A lysine stands on one strand of this target, with a nonpolar patch on one side and a cluster of acidic side chains on the other. The target is a DUF3717 domain-containing protein from Burkholderia, possibly just one domain of it, and the binder is a helical minibinder of 73 residues.

Target sequence: MTDSSLTRLDALDIDTVVHRMQQDPGDIVFEQRVSIPEAEVLCCRYKGERFNVKFDLDYGVCVERVGKLSDEDIAEIVRWLAKEAG

Starting binder: SLEEKLDRAEMIINVFAREFKSMGEKFEHRLEKIIIEDGGDGKLISLLIKDYSSKLIILIKQFFSYMLEIFNN

Predicted structure:
Amino acid sequence: MTDSSLTRLDALDIDTVVHRMQQDPGDIVFEQRVSIPEAEVLCCRYKGERFNVKFDLDYGVCVERVGKLSDEDIAEIVRWLAKEAG
Amino acid sequence: SLEEKLDRAEMIINVFAREFKSMGEKFEHRLEKIIIEDGGDGKLISLLIKDYSSKLIILIKQFFSYMLEIFNN
């Protein structure tokens, strides 16, 4: 992985991300944390549309598009998350 | 409200559908590695199957637990 933003995501701490979403959400709304055997999933919304932040034991941290979010919307979400990692 | 419960249920269904798919993909990848890198070692394959089965059972139980929680509250 050569993209520095994606590399920074793998350094994220899930508890820190949840805390930031609850304290200073901006346009991101945290709805539910789901704990599953190989991952932790944060179910969120951006401008009313759903996305997930998945903390996967094998694949690392990624953003999953669920609702109708543009590529620019996803890029903004990734930048927001990357700032928390840095 | 019932609308709020249905919205949460849709969310949970989406998450678990993705994870069921992801676990299957990981299983296929891990099996391929054993075949290519370890000569299809039967003991390694058996351990992989046991691990996958255990996690799958847990995932199914968690899914129903989340679904029941939504409609019991």

Nothing here is measured: the structures are modelled, and every effect on binding is a computational judgement of a predicted interface.

The lysine is the target's K54. The nonpolar patch includes V34, I36, P37 and V41, and the acids are E38, D56 and D58. Elsewhere on this face lie the target's basic R45 and R50. The binder meets this surface with its first helix (contacts from D7 to R30) and its second (K55 to Y66). Each step mutates the binder and is compared with the baseline, the best design so far. Mutations come in pairs, so their separate effects can only be inferred.

The first step, D7E with R18K, is expected to reduce affinity. The binder's D7 forms salt bridges with the target's R45 and R50, whereas E7 only grazes R45. The binder's R18 lies against the target's E64 and hydrogen-bonds to the backbone of R65, and the shorter lysine does neither firmly. Both mutations conserve charge, yet both lose contacts.

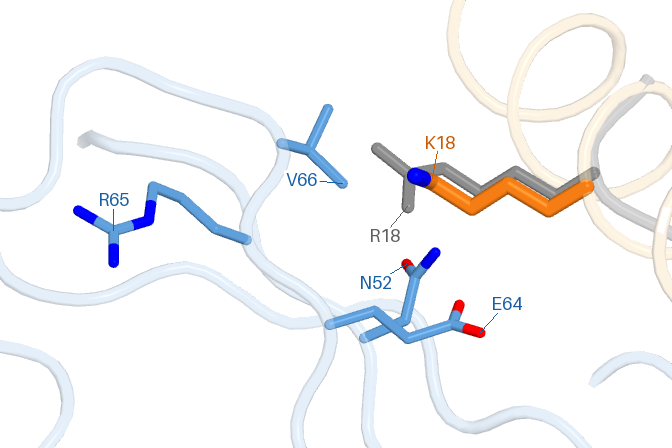
R18K near the target's N52, E64, R65 and V66, with the old side chain gray, the new one orange and target residues blue. Each close-up shows one of several predicted models, with close polar atoms joined by dashes; a bond that most other predictions lack is treated as absent in the text.

E19R with L59F is predicted to diminish binding sharply. The binder's E19 pairs with the target's K54, and both E19 and L59 rest on the target's I36. The variant cannot be placed reliably, so its contacts are unknown. A positive charge facing K54 and a bulky ring beside I36 are both plausible causes.

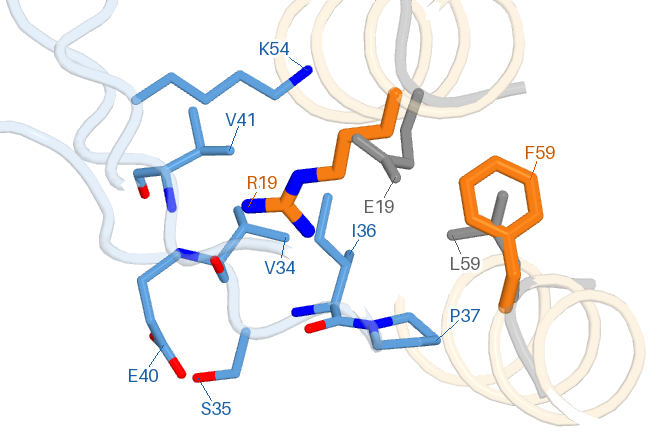
E19R and L59F, laid onto the earlier design's pose, near the target's I36, P37, V41 and K54.

With R18Y and K55H, predicted binding is greatly reduced. Tyrosine still leans on the target's E64 but loses the hydrogen bond to R65. On the second helix, K55 lies along the target's P37 and forms a salt bridge with E38. Histidine, shorter and mostly uncharged, hardly reaches either.

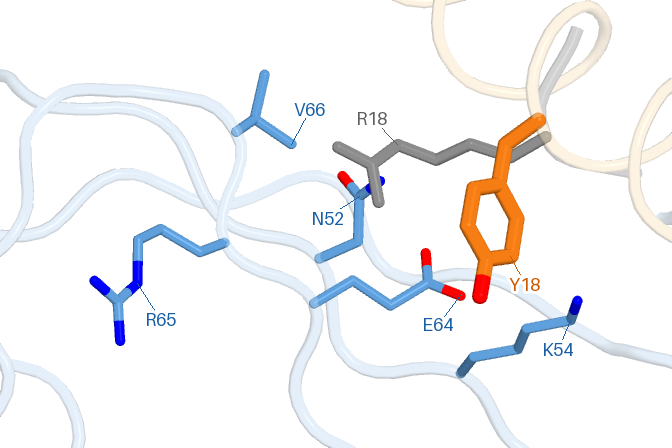
R18Y beside the target's E64, R65 and V66.

N14D with S53L is expected to enhance affinity, and this variant becomes the baseline. The contacts offer little explanation. Like the asparagine before it, D14 only brushes the target's N52 and V66, though it also comes near R50, where a negative charge may help. Binder position 53 stays clear of the target, and leucine may simply favor the helix.

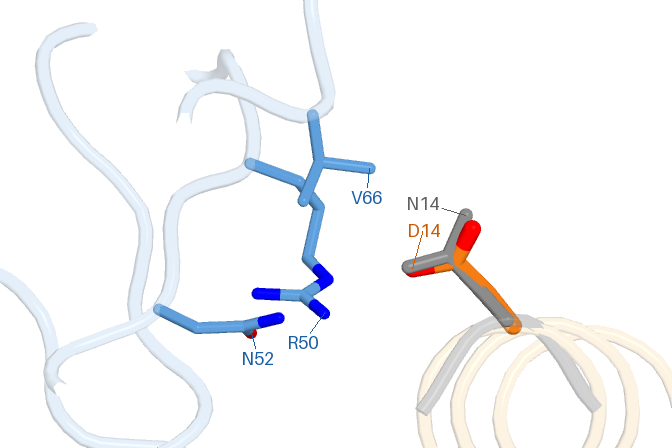
N14D near the target's R50, N52 and V66.

Predicted binding is improved by S22T and K61L, and both are carried forward. The binder's S22 skims the target's K54, D56 and Y59, while threonine, with its extra methyl group, settles against the Y59 ring. Binder position 61 has no lasting contact in either form, so any contribution is probably indirect.

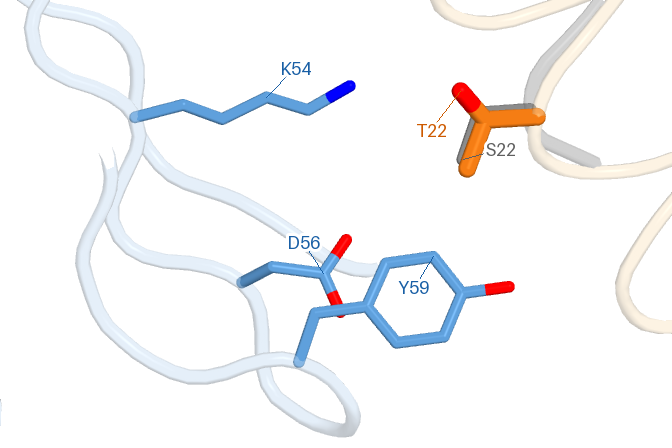
S22T beside the target's K54, D56 and Y59.

M23I with L59I leaves predicted binding essentially unchanged, and the baseline stands. I23 gains a contact with the target's E38 that methionine lacked. The binder's L59 now touches both I36 and P37 on the target, and isoleucine keeps only P37. The gain and loss may cancel, or both may be minor.

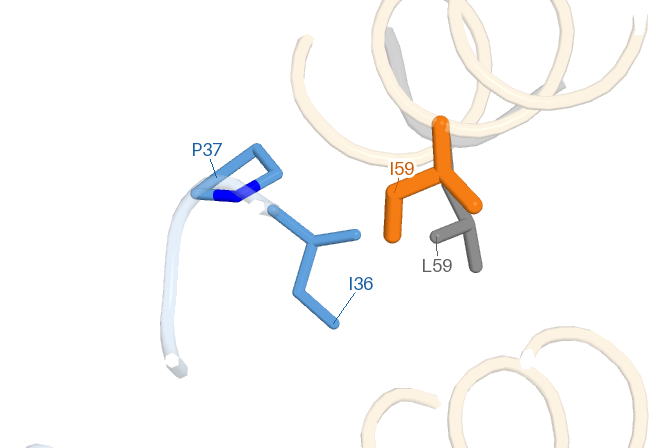
L59I next to the target's I36 and P37.

E19K with R30Q is expected to reduce affinity substantially. K19 gives up the target's K54 for a salt bridge with E38 and a hydrogen bond to the backbone of P37. Meanwhile the binder's K26 loses its own bridge to E38, and Q30 abandons arginine's bridges to E38 and D58. New contacts can look attractive while displacing established ones.

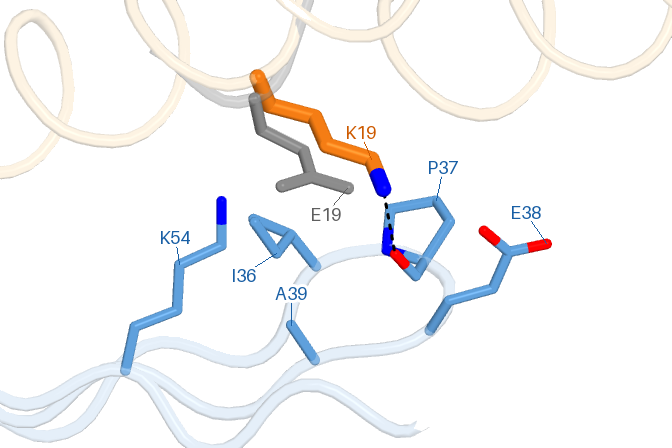
E19K among the target's I36, P37, E38 and K54.

R18A and R30K together are predicted to diminish binding. Alanine cannot supply the hydrogen bond to the backbone of the target's R65. K30 retains the charge but only approaches the target's E38 and D58, suggesting that arginine's longer, forked side chain spans these acids better.

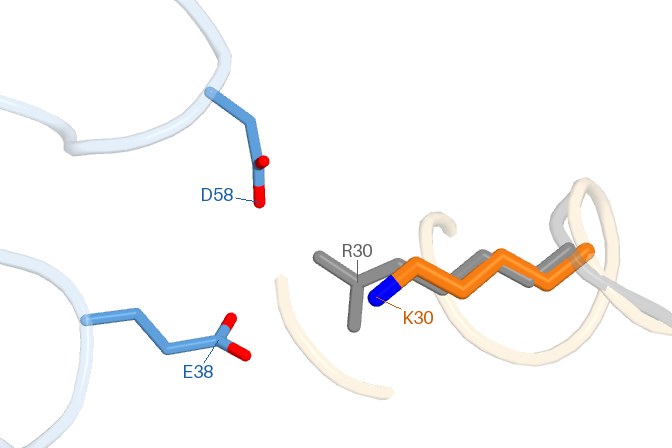
R30K near the target's E38 and D58.

Predicted binding is reduced by K55A with L59I. Isoleucine here keeps contact with the target's I36 and P37, while alanine loses the salt bridge to E38 and most of the contact with P37. Since L59I was tolerated alongside M23I, the missing lysine is the likelier cause.

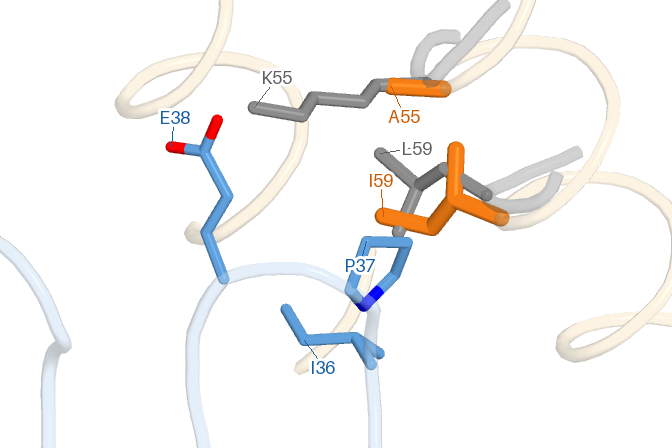
L59I and K55A beside the target's I36, P37 and E38.

D7F with D14E makes no real difference to predicted binding, and neither is kept. F7 trades a salt bridge with the target's R45 for packing against E31, R45 and R50. The longer E14 bridges to the target's R50 and hydrogen-bonds to N52. A fuller set of contacts does not guarantee a predicted gain.

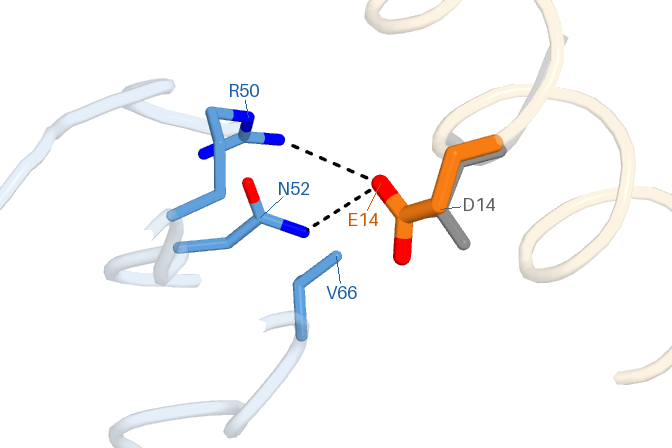
D14E with the target's R50, N52 and V66.

After D7K and Y66F, predicted binding is again about the same, so the baseline stays. K7 puts a positive charge near the target's R45, replacing a salt bridge. F66 still covers the target's V34 but lacks the hydroxyl that bonded to the backbone of S35. Both polar contacts therefore appear dispensable.

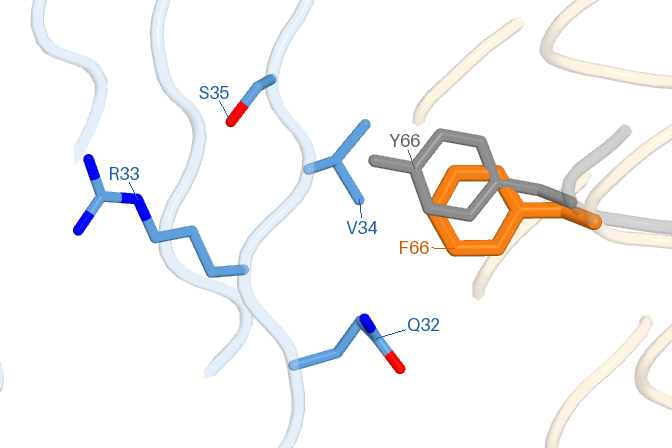
Y66F near the target's V34 and S35.

V15Q with K26R is predicted to diminish binding severely. The binder's V15 sits on the target's V34 and V41, and polar glutamine leaves them for C43 and N52. K26 bridges the target's E38, D56 and D58, whereas arginine misses D58 and brings its charge close to K54. Either lost packing or a poorer charge arrangement could be responsible.

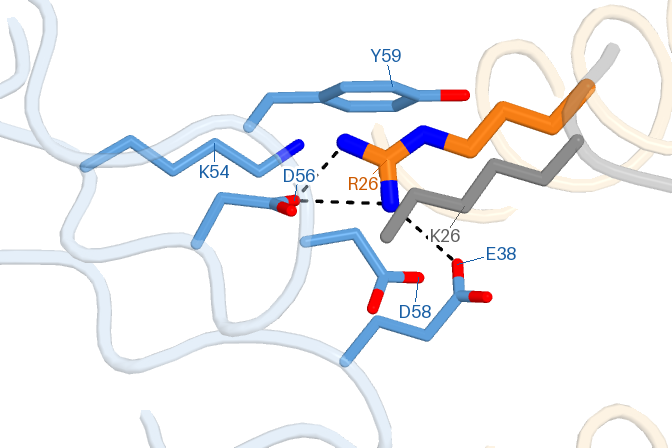
K26R among the target's E38, K54, D56, D58 and Y59.

M11I with L59M is expected to enhance affinity, giving a new baseline. I11 keeps methionine's contacts with the target's C43 and R50, and the neighboring I12 takes over Q32. M59 covers the target's I36 and P37 as leucine did. The binder's R18 exchanges its backbone hydrogen bond for a salt bridge with the target's E64, and its E19 gains contact with V41. The benefit may come from this subtle resettling.

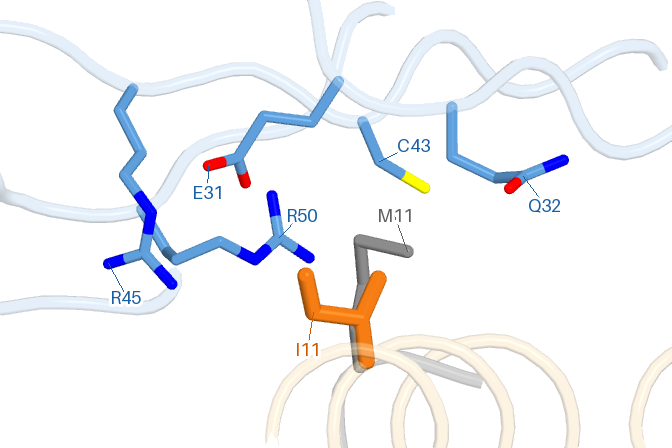
M11I near the target's Q32, C43 and R50.

Predicted binding is heavily reduced with E19I and K55L. Both new side chains retain some packing, I19 on the target's I36 and L55 on its E38, but the salt bridges to K54 and E38 vanish. The loss comes even though E19 sits uncomfortably near the target's D56 and E64, so its pairing with K54 may outweigh that repulsion.

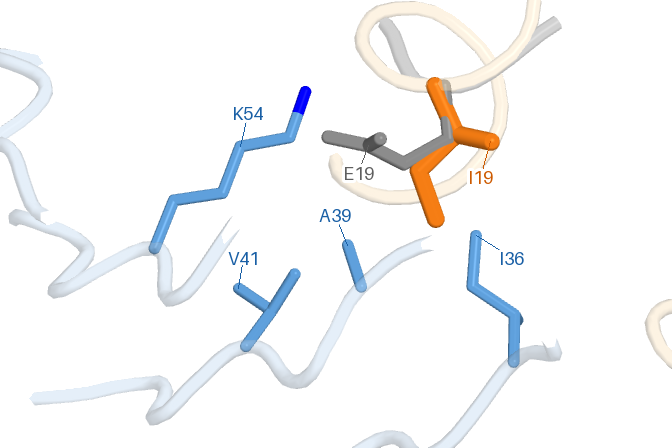
E19I beside the target's I36, V41 and K54.

R30K with K55S is expected to reduce affinity. K30 makes only a glancing contact with the target's E38 and none with D58, and serine is too short to reach P37 or E38. Both mutations withdraw salt bridges from the same acidic loop.

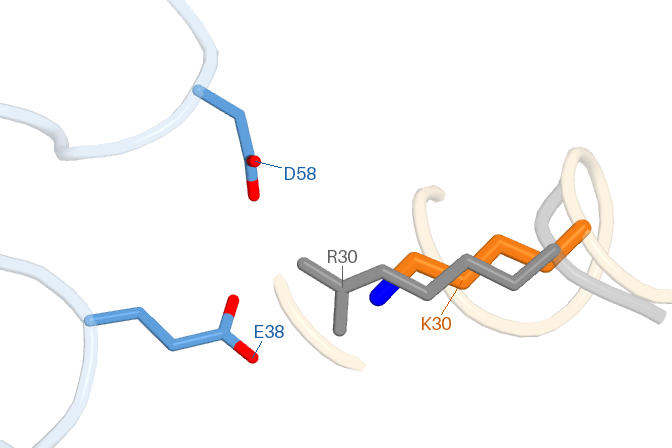
R30K with the target's E38 and D58.

I11D and D51R are predicted to diminish binding. D11 forms salt bridges with the target's R45 and R50, but it loses C43 and lies near the acidic E31. R51 removes the binder's D51 from the vicinity of the target's E38 without making a contact of its own. The charges look better on paper, so the lost nonpolar packing on C43 is a reasonable suspect.

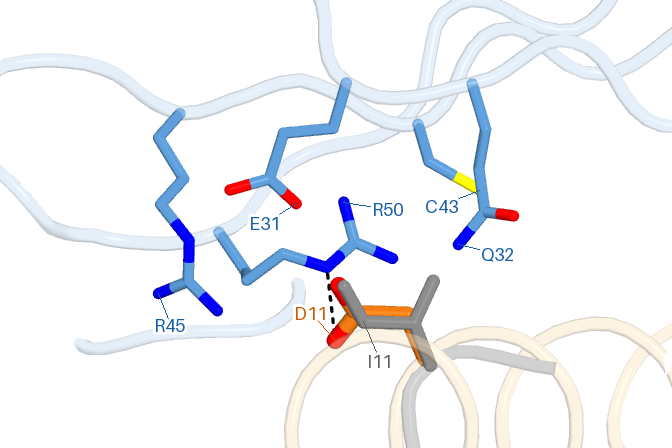
I11D among the target's E31, C43, R45 and R50.

K26N with Y66I is expected to reduce affinity by a wide margin. Asparagine forfeits the salt bridges to the target's E38, D56 and D58 and scarcely meets Y59. I66 loses the bond to the target's S35 and, unlike phenylalanine earlier, nearly lets go of V34 too. This suggests that the ring matters more than the hydroxyl, although K26N alone could explain the result.

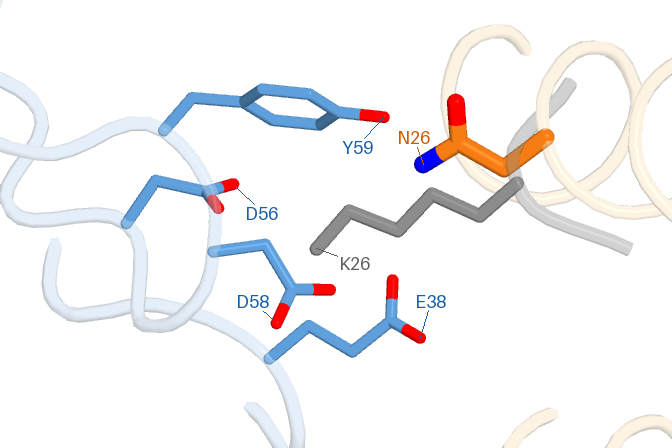
K26N near the target's E38, D56, D58 and Y59.

With E19L and D51F, predicted binding is reduced. Leucine keeps the target's I36 but loses V41 and K54, and F51 finds no partner. The binder's K26 and R30 also lose their bridges to the target's E38. Once again, a nonpolar side chain seems unable to stand in for E19.

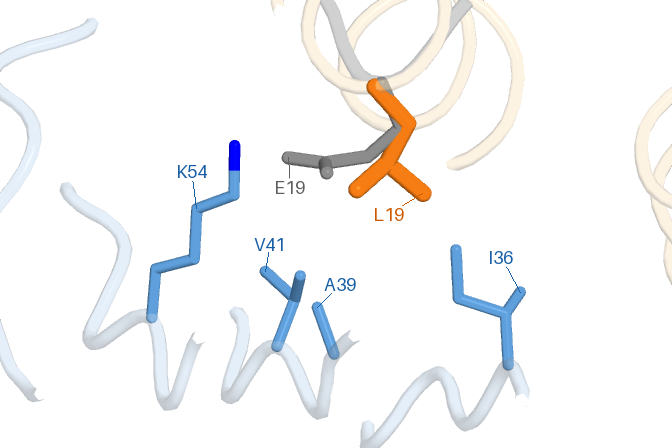
E19L beside the target's I36, V41 and K54.

I11V with F16H is predicted to diminish binding. Valine preserves the contacts with the target's C43 and R50. The binder's F16 covers the target's V34 and I36, while the smaller, more polar histidine hardly touches them, making it the more likely source of the loss.

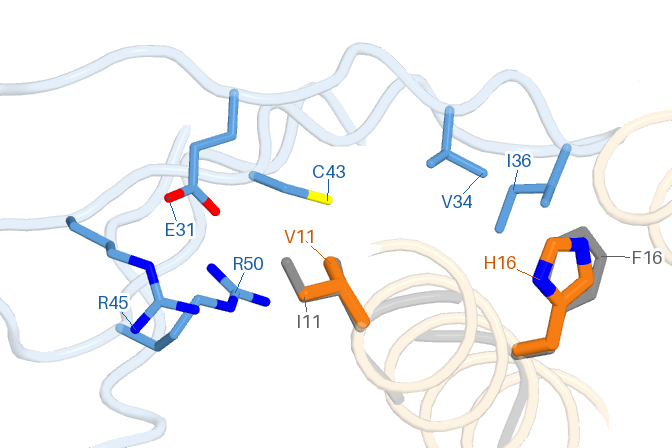
I11V and F16H near the target's V34, I36, C43 and R50.

The best design overall carries M11I, N14D, S22T, S53L, L59M and K61L. Its interface is modelled with confidence, and its predicted binding is greatly improved over the start.

Final binder: SLEEKLDRAEIIIDVFAREFKTMGEKFEHRLEKIIIEDGGDGKLISLLIKDYLSKLIIMILQFFSYMLEIFNN

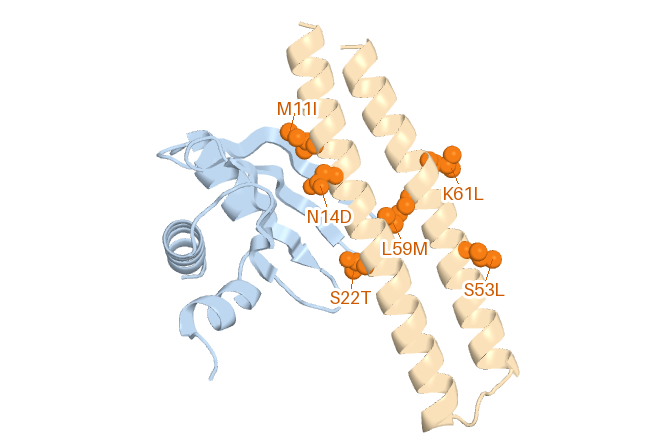
The whole final complex, with the target pale blue, the binder pale orange and side chains that differ from the start as orange spheres.

For this target, the predictions favor a nonpolar core bordered by well-placed charges. The binder's V15, F16, I58, M59 and an aromatic residue at 66 cover the target's V34, I36, P37 and V41, while I11 rests on C43 and R50. The binder's Q62 adds a hydrogen bond to the backbone of the target's S35. Glutamate is preferred at binder position 19, facing the target's K54. The target's acids call for long basic side chains: K26 for E38, D56 and D58, R30 for E38 and D58, K55 for E38, and R18 for E64. Binder position 7 appears tolerant, and the predicted gains come with modest changes at 11, 14, 22 and 59 and leucines away from the interface at 53 and 61.

The predictions argue against basic or nonpolar residues at binder position 19, polar ones at 11, 15 or 16, and removing the charge at 18, 26, 30 or 55. Even swaps between lysine and arginine at 18, 26 and 30 appear only in variants with weaker predicted binding, suggesting that reach and shape matter alongside charge.